# Fitting a nanobody to a FimD/PapC C-terminal domain

How can one binder satisfy backbone polar groups, nonpolar side chains and positive charges lying side by side? That is the problem posed by this largely β-stranded site on a FimD/PapC C-terminal domain-containing protein from Enterobacterales.

Target sequence: MVLANYKTHIGYRVLFSLRYHGEPLPFGAQAEVVEQNRHSANRSMVADGGQAYLSGVPERGTLRVSWYQDGEQQQCQTPFRLGKAHMAPGIATLSVECH

Starting nanobody: EVQLLESGGGEVQPGGSLRLSCAASGFIFSIIGESWYRQAPGKQREWVSTIFDDGTTLYAESVKGRFTISRDNAKNTLYLQMSSLRAEDTAVYYCAALVITGEYPYTGYYEFYAYWGQGTLVTVKP

A model of the two together, with the target as the first chain:
Amino acid sequence: MVLANYKTHIGYRVLFSLRYHGEPLPFGAQAEVVEQNRHSANRSMVADGGQAYLSGVPERGTLRVSWYQDGEQQQCQTPFRLGKAHMAPGIATLSVECH
Amino acid sequence: EVQLLESGGGEVQPGGSLRLSCAASGFIFSIIGESWYRQAPGKQREWVSTIFDDGTTLYAESVKGRFTISRDNAKNTLYLQMSSLRAEDTAVYYCAALVITGEYPYTGYYEFYAYWGQGTLVTVKP
């Protein structure tokens, strides 16, 4: 019996609430999941309150957020893991502190 | 509370190797993974590698193939084996613990926090 490489081609829909140094990340920041084979389904703009909606999110990965401040590119990254409850139908929610 | 203490930093020649350790203590009910970050002088902190509680590992592109993250659960210690070191690897290296806060499933939220060690300096000499 051969088990197929059942890599997650599944993507979850996640509303991230993103903070940096305890404050919501700024409106207009670009949030993306840095997963090796799915870069395009995993980028979104941060909205009011530090919220970013992404689809195609794997169960585990690294979130990268970038923005500009006074012409300087700023960036932070954080690993994340979705819990088992996030596998229910609909949109999962996850609050994370980015570094 | 989680307390993290890094060790193993030092000076090495280019192409050399070092192994960093991060001993964890305290109560660790919500740790779901552990990471290494680094910060070179004058630069922002940069993510290096993560190992999750199920053993899955992730690496930054700049260190893939050269660094290996691992964990000894019996010793509650995180490791970073660094090889083929280059001048650009010179930095203070920090370990960090990924923590879930809040009570599942009441809100549907998991919060990820990193507790940080004090850092250990790695210098790759020219």
């Amino acid at each position: 019996m051969v088990l197929a490489n059942y890599k997650t081609h599944i993507g979850y829909r996640v509303l991230f609430s993103l903070r940096y140094h305890g404050e919501p990340l700024p409106f207009g920041a670009q949030a993306e999941v840095v997963e090796q084979n799915r870069h395009s389904a995993n980028r979104s703009m941060v909205a009011d309150g530090g919220q970013a909606y992404l689809s195609g999110v794997p169960e585990r990965g690294t979130l990268r957020v970038s923005w500009y401040q006074d012409g300087e590119q700023q960036q932070c990254q954080t690993p994340f893991r979705l819990g088992k409850a996030h596998m229910a139908p609909g949109i999962a929610t996850l609050s994370v502190e980015c570094h | 509370e989680v307390q993290l203490l890094e060790s193993g930093g030092g000076e090495v020649q280019p192409g050399g190797s070092l192994r960093l350790s991060c001993a964890a203590s305290g109560f660790i009910f919500s740790i779901i993974g552990e990471s290494w970050y680094r910060q070179a002088p004058g630069k922002q902190r940069e993510w290096v590698s993560t190992i999750f509680d199920d053993g899955t590992t992730l690496y930054a592109e700049s260190v893939k193939g050269r660094f290996t993250i691992s964990r000894d659960n019996a010793k509650n210690t995180l490791y970073l084996q660094m090889s083929s070191l280059r001048a650009e690897d010179t930095a203070v290296y920090y370990c960090a613990a990924l923590v879930i806060t809040g009570e599942y499933p009441y809100t549907g939220y998991y919060e990820f926090y990193a507790y940080w060690g004090q850092g250990t300096l790695v210098t790759v000499k020219p």

All structures and binding changes here are computational predictions, not experimental observations. Numbering runs sequentially along each chain and follows no antibody scheme. Residues belong to the binder unless marked as the target's. Each design is built on and compared with the baseline, the best sequence so far.

## Design 1: F112Q

Q: F112 in CDR3 rests against target R81, L94 and V96 and pairs its backbone with target S95. Should I expect F112Q to leave binding intact, or change it?

A: Change it, much for the better, in the prediction. Q112 keeps the backbone pairing, adds main-chain hydrogen bonds to target R19 and E97, and bonds through its side chain to target T78 and the backbone of target P79. An amide probably satisfies polar groups that a phenyl ring cannot. F112Q enters the baseline.

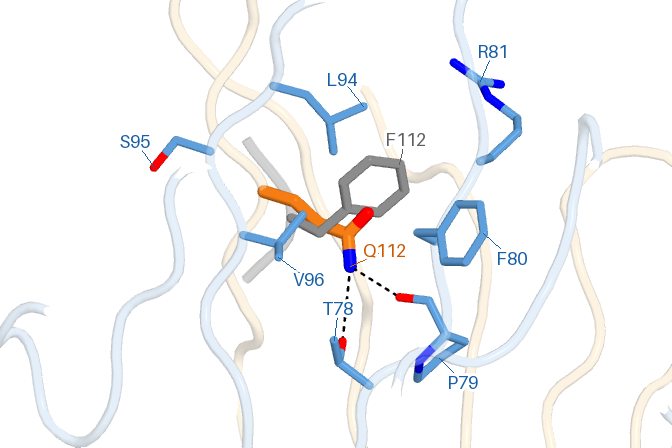
F112Q beside target T78, P79 and S95, with the old side chain gray, the new one orange and target residues blue. In every panel, a dashed line is a polar contact in that particular model; some don't hold up in repeat predictions, and the text doesn't count them.

## Design 2: T107I and A114S

Q: In CDR3, T107 grazes target A85 and A114 grazes target H99. Do T107I and A114S bring about stronger binding than the baseline's?

A: Yes, stronger binding is predicted. I107 has no lasting contact and S114 still only grazes target H99, but G108 now pairs its backbone with target T93. The loop may settle better along that strand, though neither substitution can be credited alone. Both join F112Q in the baseline.

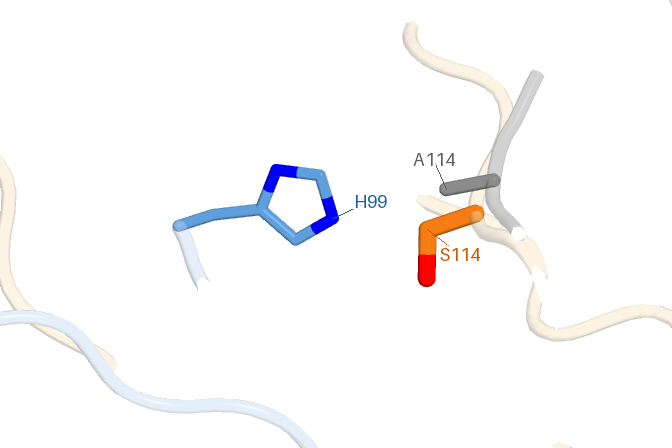
A114S near target H99.

## Design 3: L98F

Q: L98 in CDR3 sits against target P79 and F80. Does L98F do anything to binding at all?

A: Yes, it weakens predicted binding. F98 keeps target P79 but trades target F80 for target H99. The ring may be too bulky to sit where leucine does.

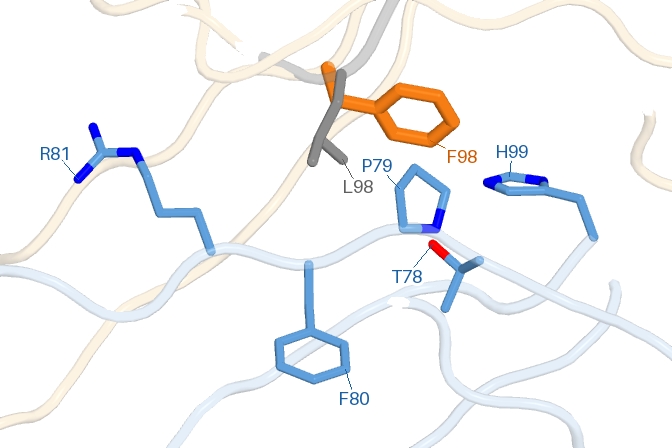
L98F with target P79, F80 and H99.

## Design 4: L98E

Q: L98E puts an acid in place of the same leucine, beside target P79 and F80. Does it weaken or strengthen the association?

A: It greatly weakens the modelled association. E98 touches only target P79. A carboxylate probably pays heavily for shedding water against this nonpolar patch.

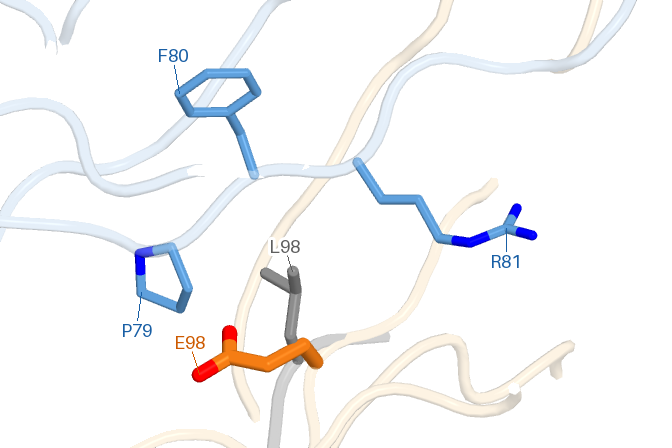
L98E beside target P79, F80 and R81.

## Design 5: I32Y and D53E

Q: I32 in CDR1 touches target R81, and D53 in CDR2 forms salt bridges with target R60 and R81. Do I32Y and D53E make the association less stable?

A: Yes, it is predicted to be less stable. Y32 still touches target R81 and E53 keeps the bridges, while L98 loses target P79. The larger side chains may shift the fit, but their effects cannot be separated.

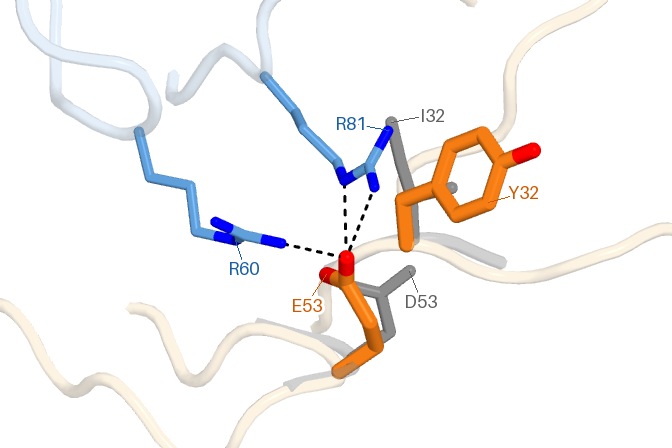
I32Y and D53E with target R60 and R81.

## Design 6: I32L

Q: I32 leans on target R81. Should I expect I32L, a swap between isomers, to preserve binding or change it?

A: Change it, for the worse, as computed. L32 still meets target R81, but D53 loses its bridge to target R60 and F52 leaves target F80. Isoleucine's branching may help position these CDR2 residues.

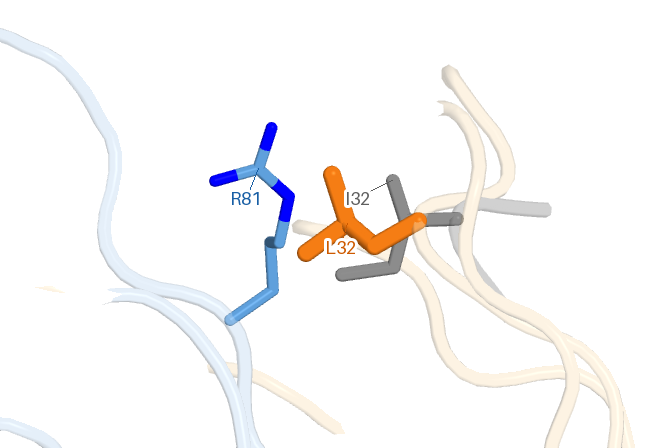
I32L next to target R81.

## Design 7: Y110S

Q: Y110 in CDR3 lies against target G83, A85 and H86, hydrogen-bonds to the backbone of target K84 and A85, and pairs its own backbone with target T93 and S95. Does Y110S give stronger binding than the baseline?

A: No, predicted binding weakens. S110 retains the backbone pairing and touches target L94, but the contacts around the target's short helix vanish. Serine is probably too short to reach them.

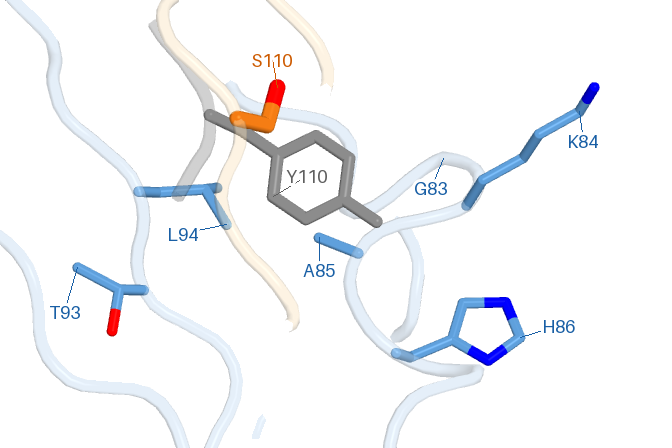
Y110S with target G83 through H86, T93 and L94.

## Design 8: Y109R and Y110H

Q: In CDR3, Y109 covers target T93 and S95, while Y110 engages both that strand and the target helix. Do Y109R and Y110H affect binding at all?

A: Yes, they sharply weaken it in the model. R109 hydrogen-bonds to target S95, and H110 keeps only target H86, losing the backbone pairing. Loosening the hold on strand and helix together may explain the large drop.

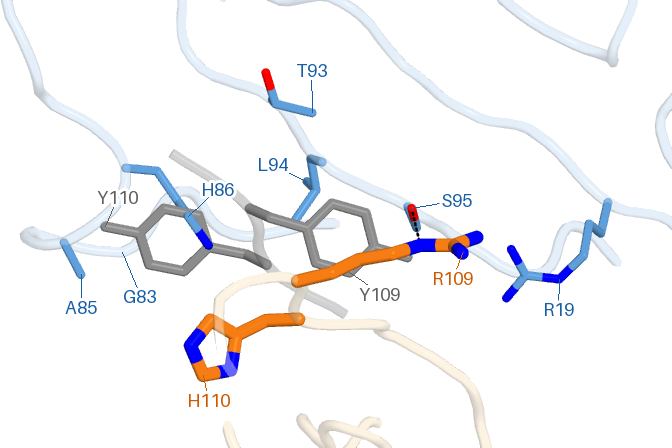
Y109R and Y110H near target H86, T93 and S95.

## Design 9: D53R

Q: D53 in CDR2 pairs its charge with target R60 and R81. Does D53R weaken or strengthen the association?

A: It weakens the predicted association severely. The salt bridges from this position disappear, and R53 finds no stable partner. Repulsion by the target's arginines is the likely cause.

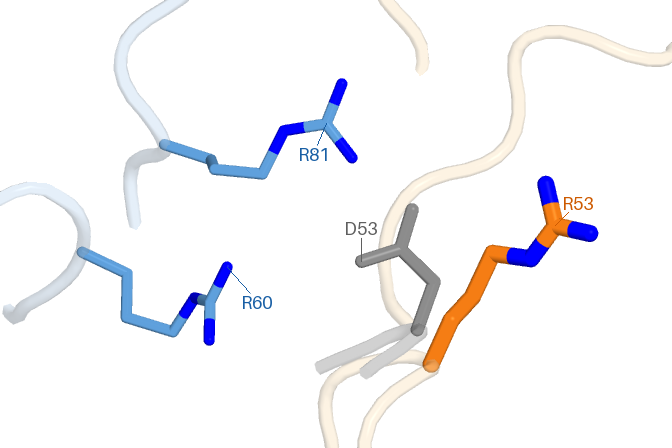
D53R with target R60 and R81.

## Design 10: Y110Q and E111S

Q: Y110 spans the target's helix and strand, while its CDR3 neighbour E111 just brushes target S95. Do Y110Q and E111S make the complex less stable?

A: Yes, its computed stability falls. Q110 keeps the backbone pairing and meets target L94 but loses the helix, and S111 remains peripheral. The resemblance to Y110S points to the missing ring, although E111S may contribute.

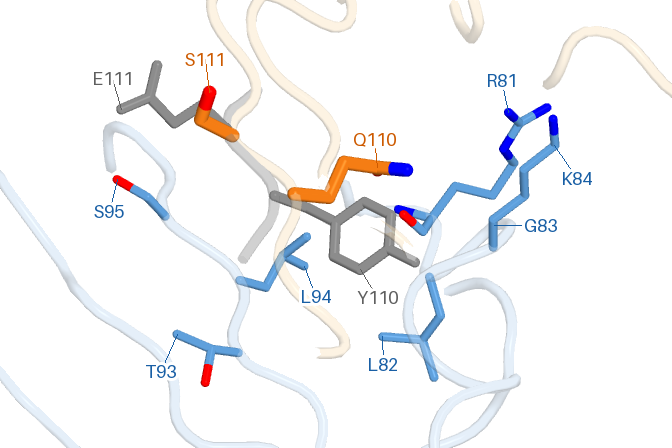
Y110Q and E111S near target G83, K84 and T93 through S95.

## Design 11: Q112Y

Q: In the current baseline, Q112 bonds to the backbones of target R81 and S95 and touches target L94. Should I expect Q112Y to leave binding intact, or alter it?

A: Alter it, with a predicted loss. Y112 keeps those contacts and adds target V96, yet D53, L98 and Y110 lose target R60, F80 and A85, respectively. As with phenylalanine, a ring seems to fit here less well than a slim amide.

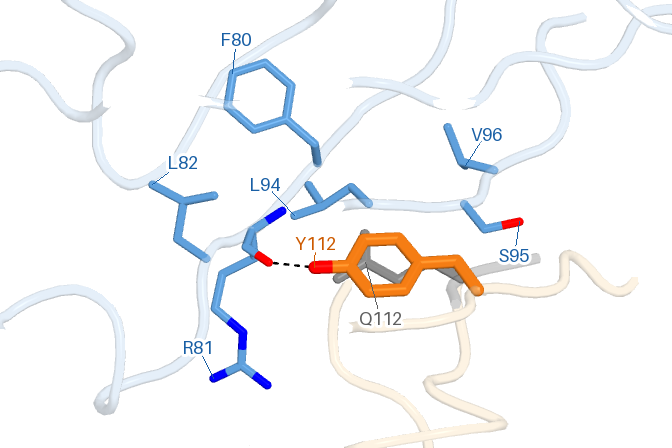
Q112Y among target R81, L94, S95 and V96.

## Design 12: L98I and Y113P

Q: In CDR3, L98 contacts target P79 and F80, while Y113 has no persistent target partner. Do L98I and Y113P produce stronger binding than the baseline?

A: No, predicted binding is far weaker, and the binder cannot be placed reliably. Proline may distort the backbone beside Q112, or isoleucine may fit poorly, but there are no trustworthy contacts to decide.

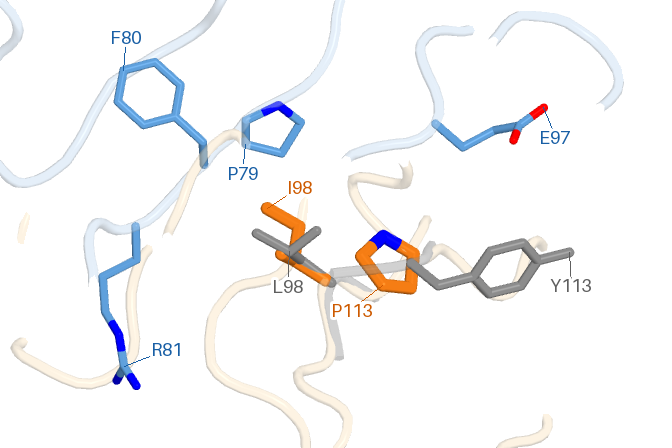
L98I and Y113P laid onto the baseline pose, near target P79, F80, R81 and E97.

## Design 13: T56N and Q112Y

Q: T56 in CDR2 skims target R60, and Q112 meets target R81, L94 and S95. Does combining T56N with Q112Y do anything to binding?

A: Yes, it lowers predicted affinity. N56 rests on target R60 and Y112 adds target V96, but D53 loses its bridge to target R60. Q112Y alone also fares worse, so T56N offers no evident rescue.

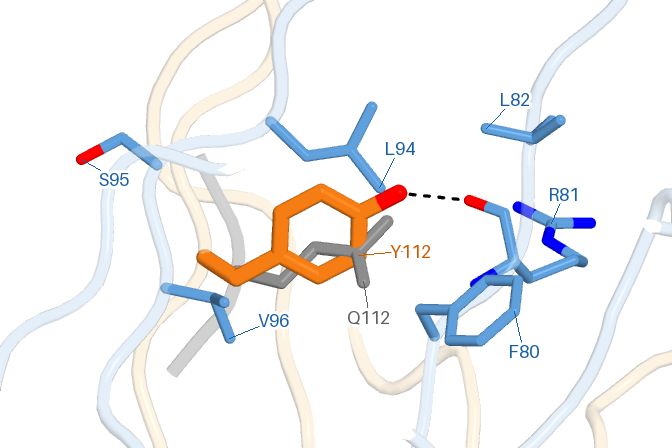
Q112Y beside target R81, L94, S95 and V96.

## Design 14: Y110P

Q: Y110 holds the target helix with its side chain and target T93 and S95 with its backbone. Does Y110P weaken or strengthen the association?

A: It is predicted to weaken it greatly, and no dependable bound arrangement emerges. Proline lacks both the aromatic ring and the backbone NH, so it probably undermines both roles.

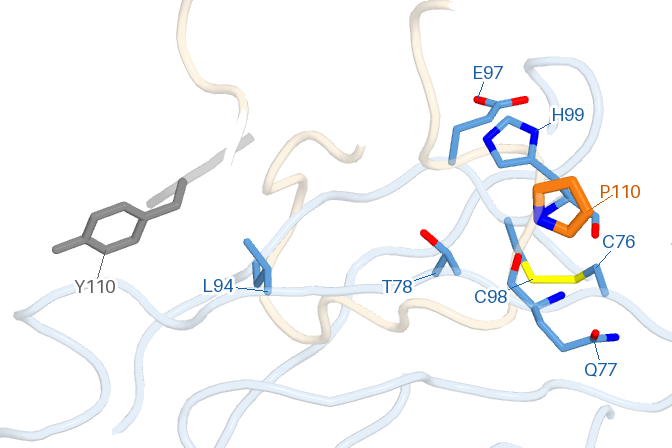
Y110P laid onto the baseline pose, with target Q77, T78, L94 and E97.

## Design 15: D54G and Y109H

Q: D54 in CDR2 forms a salt bridge with target R60, and Y109 in CDR3 lies over target T93 and S95. Do D54G and Y109H destabilize the association?

A: Yes, the modelled association is much less stable and its geometry is uncertain. Glycine removes a charge and histidine offers a smaller ring, so either or both could be responsible.

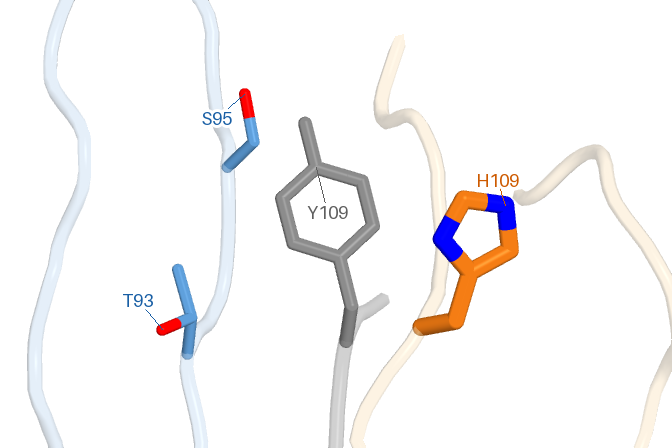
Y109H laid onto the baseline pose, beside target T93 and S95.

## Design 16: S35G and S114G

Q: S35 in CDR1 lightly touches target P79, as S114 in CDR3 does target H99. Should I expect S35G and S114G to leave binding as it is, or change it?

A: Expect a change for the worse in predicted binding. Neither glycine holds a contact, Y37 loses its hydrogen bond to target Q77, and F52 leaves target G61 and P79. Added flexibility may let the binder shift.

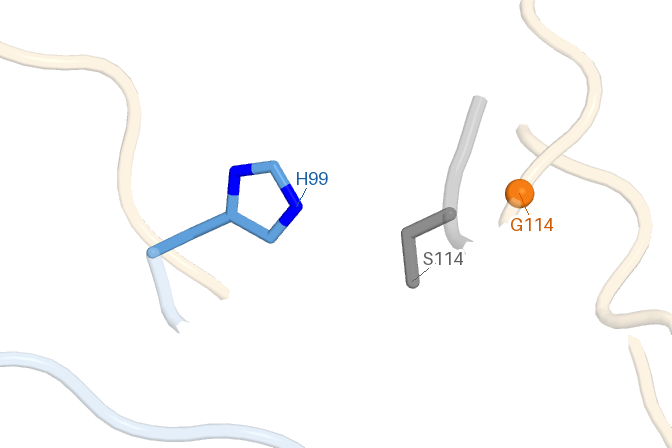
S114G near target H99.

## Design 17: F52L and Q112Y

Q: F52 in CDR2 nestles against target R60, G61, P79 and F80, while Q112 meets target R81, L94 and S95. Do F52L and Q112Y strengthen binding beyond the baseline?

A: No, computed binding weakens drastically, leaving no credible pose. The drop exceeds that of Q112Y alone, which suggests that leucine cannot replace the broad ring of F52, at least in this combination.

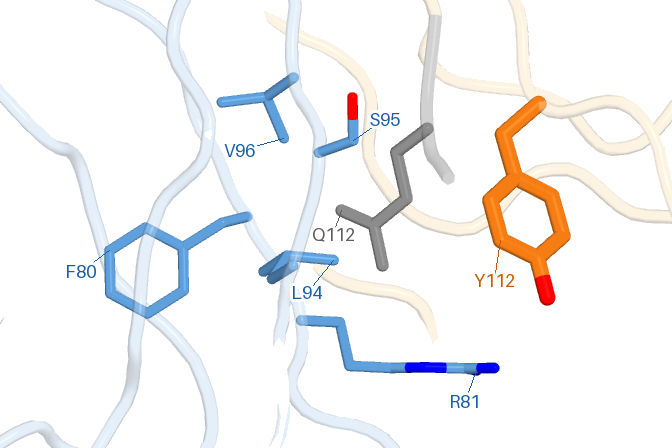
Q112Y laid onto the baseline pose, among target F80, R81 and L94 through V96.

## Design 18: Y109I

Q: Y109 in CDR3 lies across target T93 and S95. Does Y109I make any difference to binding?

A: Yes, it weakens it in the prediction. I109 scarcely reaches target T93 and loses target S95. A flat ring probably covers this strand better than a short branched chain.

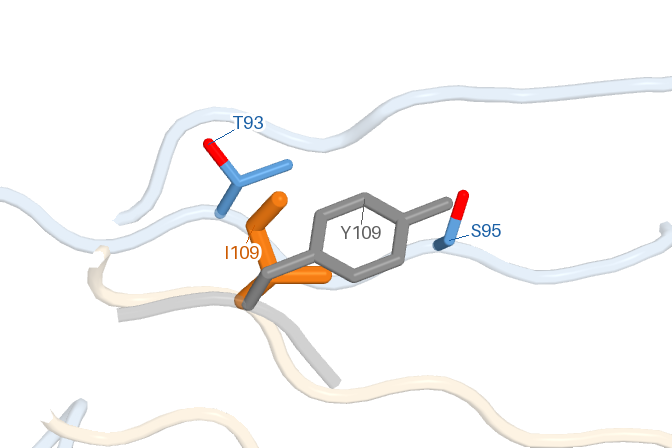
Y109I with target T93 and S95.

## What this target wants

The best overall is design 2, which carries F112Q, T107I and A114S and is predicted to bind far better than the start.

Final sequence: EVQLLESGGGEVQPGGSLRLSCAASGFIFSIIGESWYRQAPGKQREWVSTIFDDGTTLYAESVKGRFTISRDNAKNTLYLQMSSLRAEDTAVYYCAALVITGEYPYIGYYEQYSYWGQGTLVTVKP

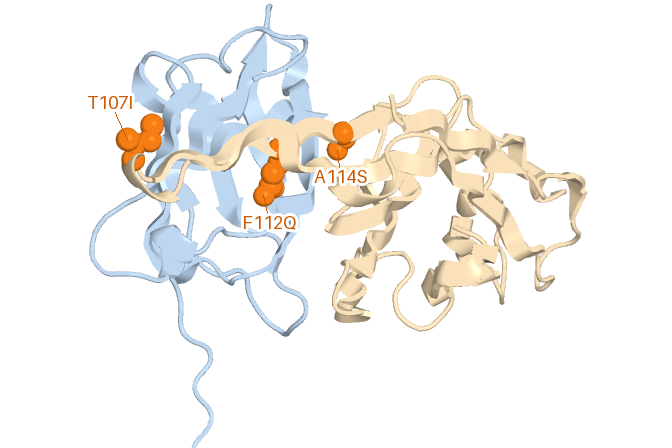
The final complex, with the target pale blue, the binder pale orange and side chains that differ from the start as orange spheres.

The predictions favor a CDR3 whose backbone pairs with target T93 and S95 through G108, Y110 and Q112. They prefer tyrosine at 109 to cover that strand, tyrosine at 110 to reach the helix, and glutamine over an aromatic residue at 112. I107 and S114 are favored as a pair.

Around target P79 and F80, the preferred side chains are leucine at 98 and probably phenylalanine at 52. Target R60 and R81 call for aspartate at 53, probably another at 54, and isoleucine at 32. Framework residues Y37, Q44, W47 and W116 also contact the target, but their preferences are untested.

The predictions argue against positive charge at 53, an acid or extra bulk at 98, loss of either tyrosine at 109 and 110, glycines at 35 and 114 together, and proline in the stretch of CDR3 that pairs with the target's backbone.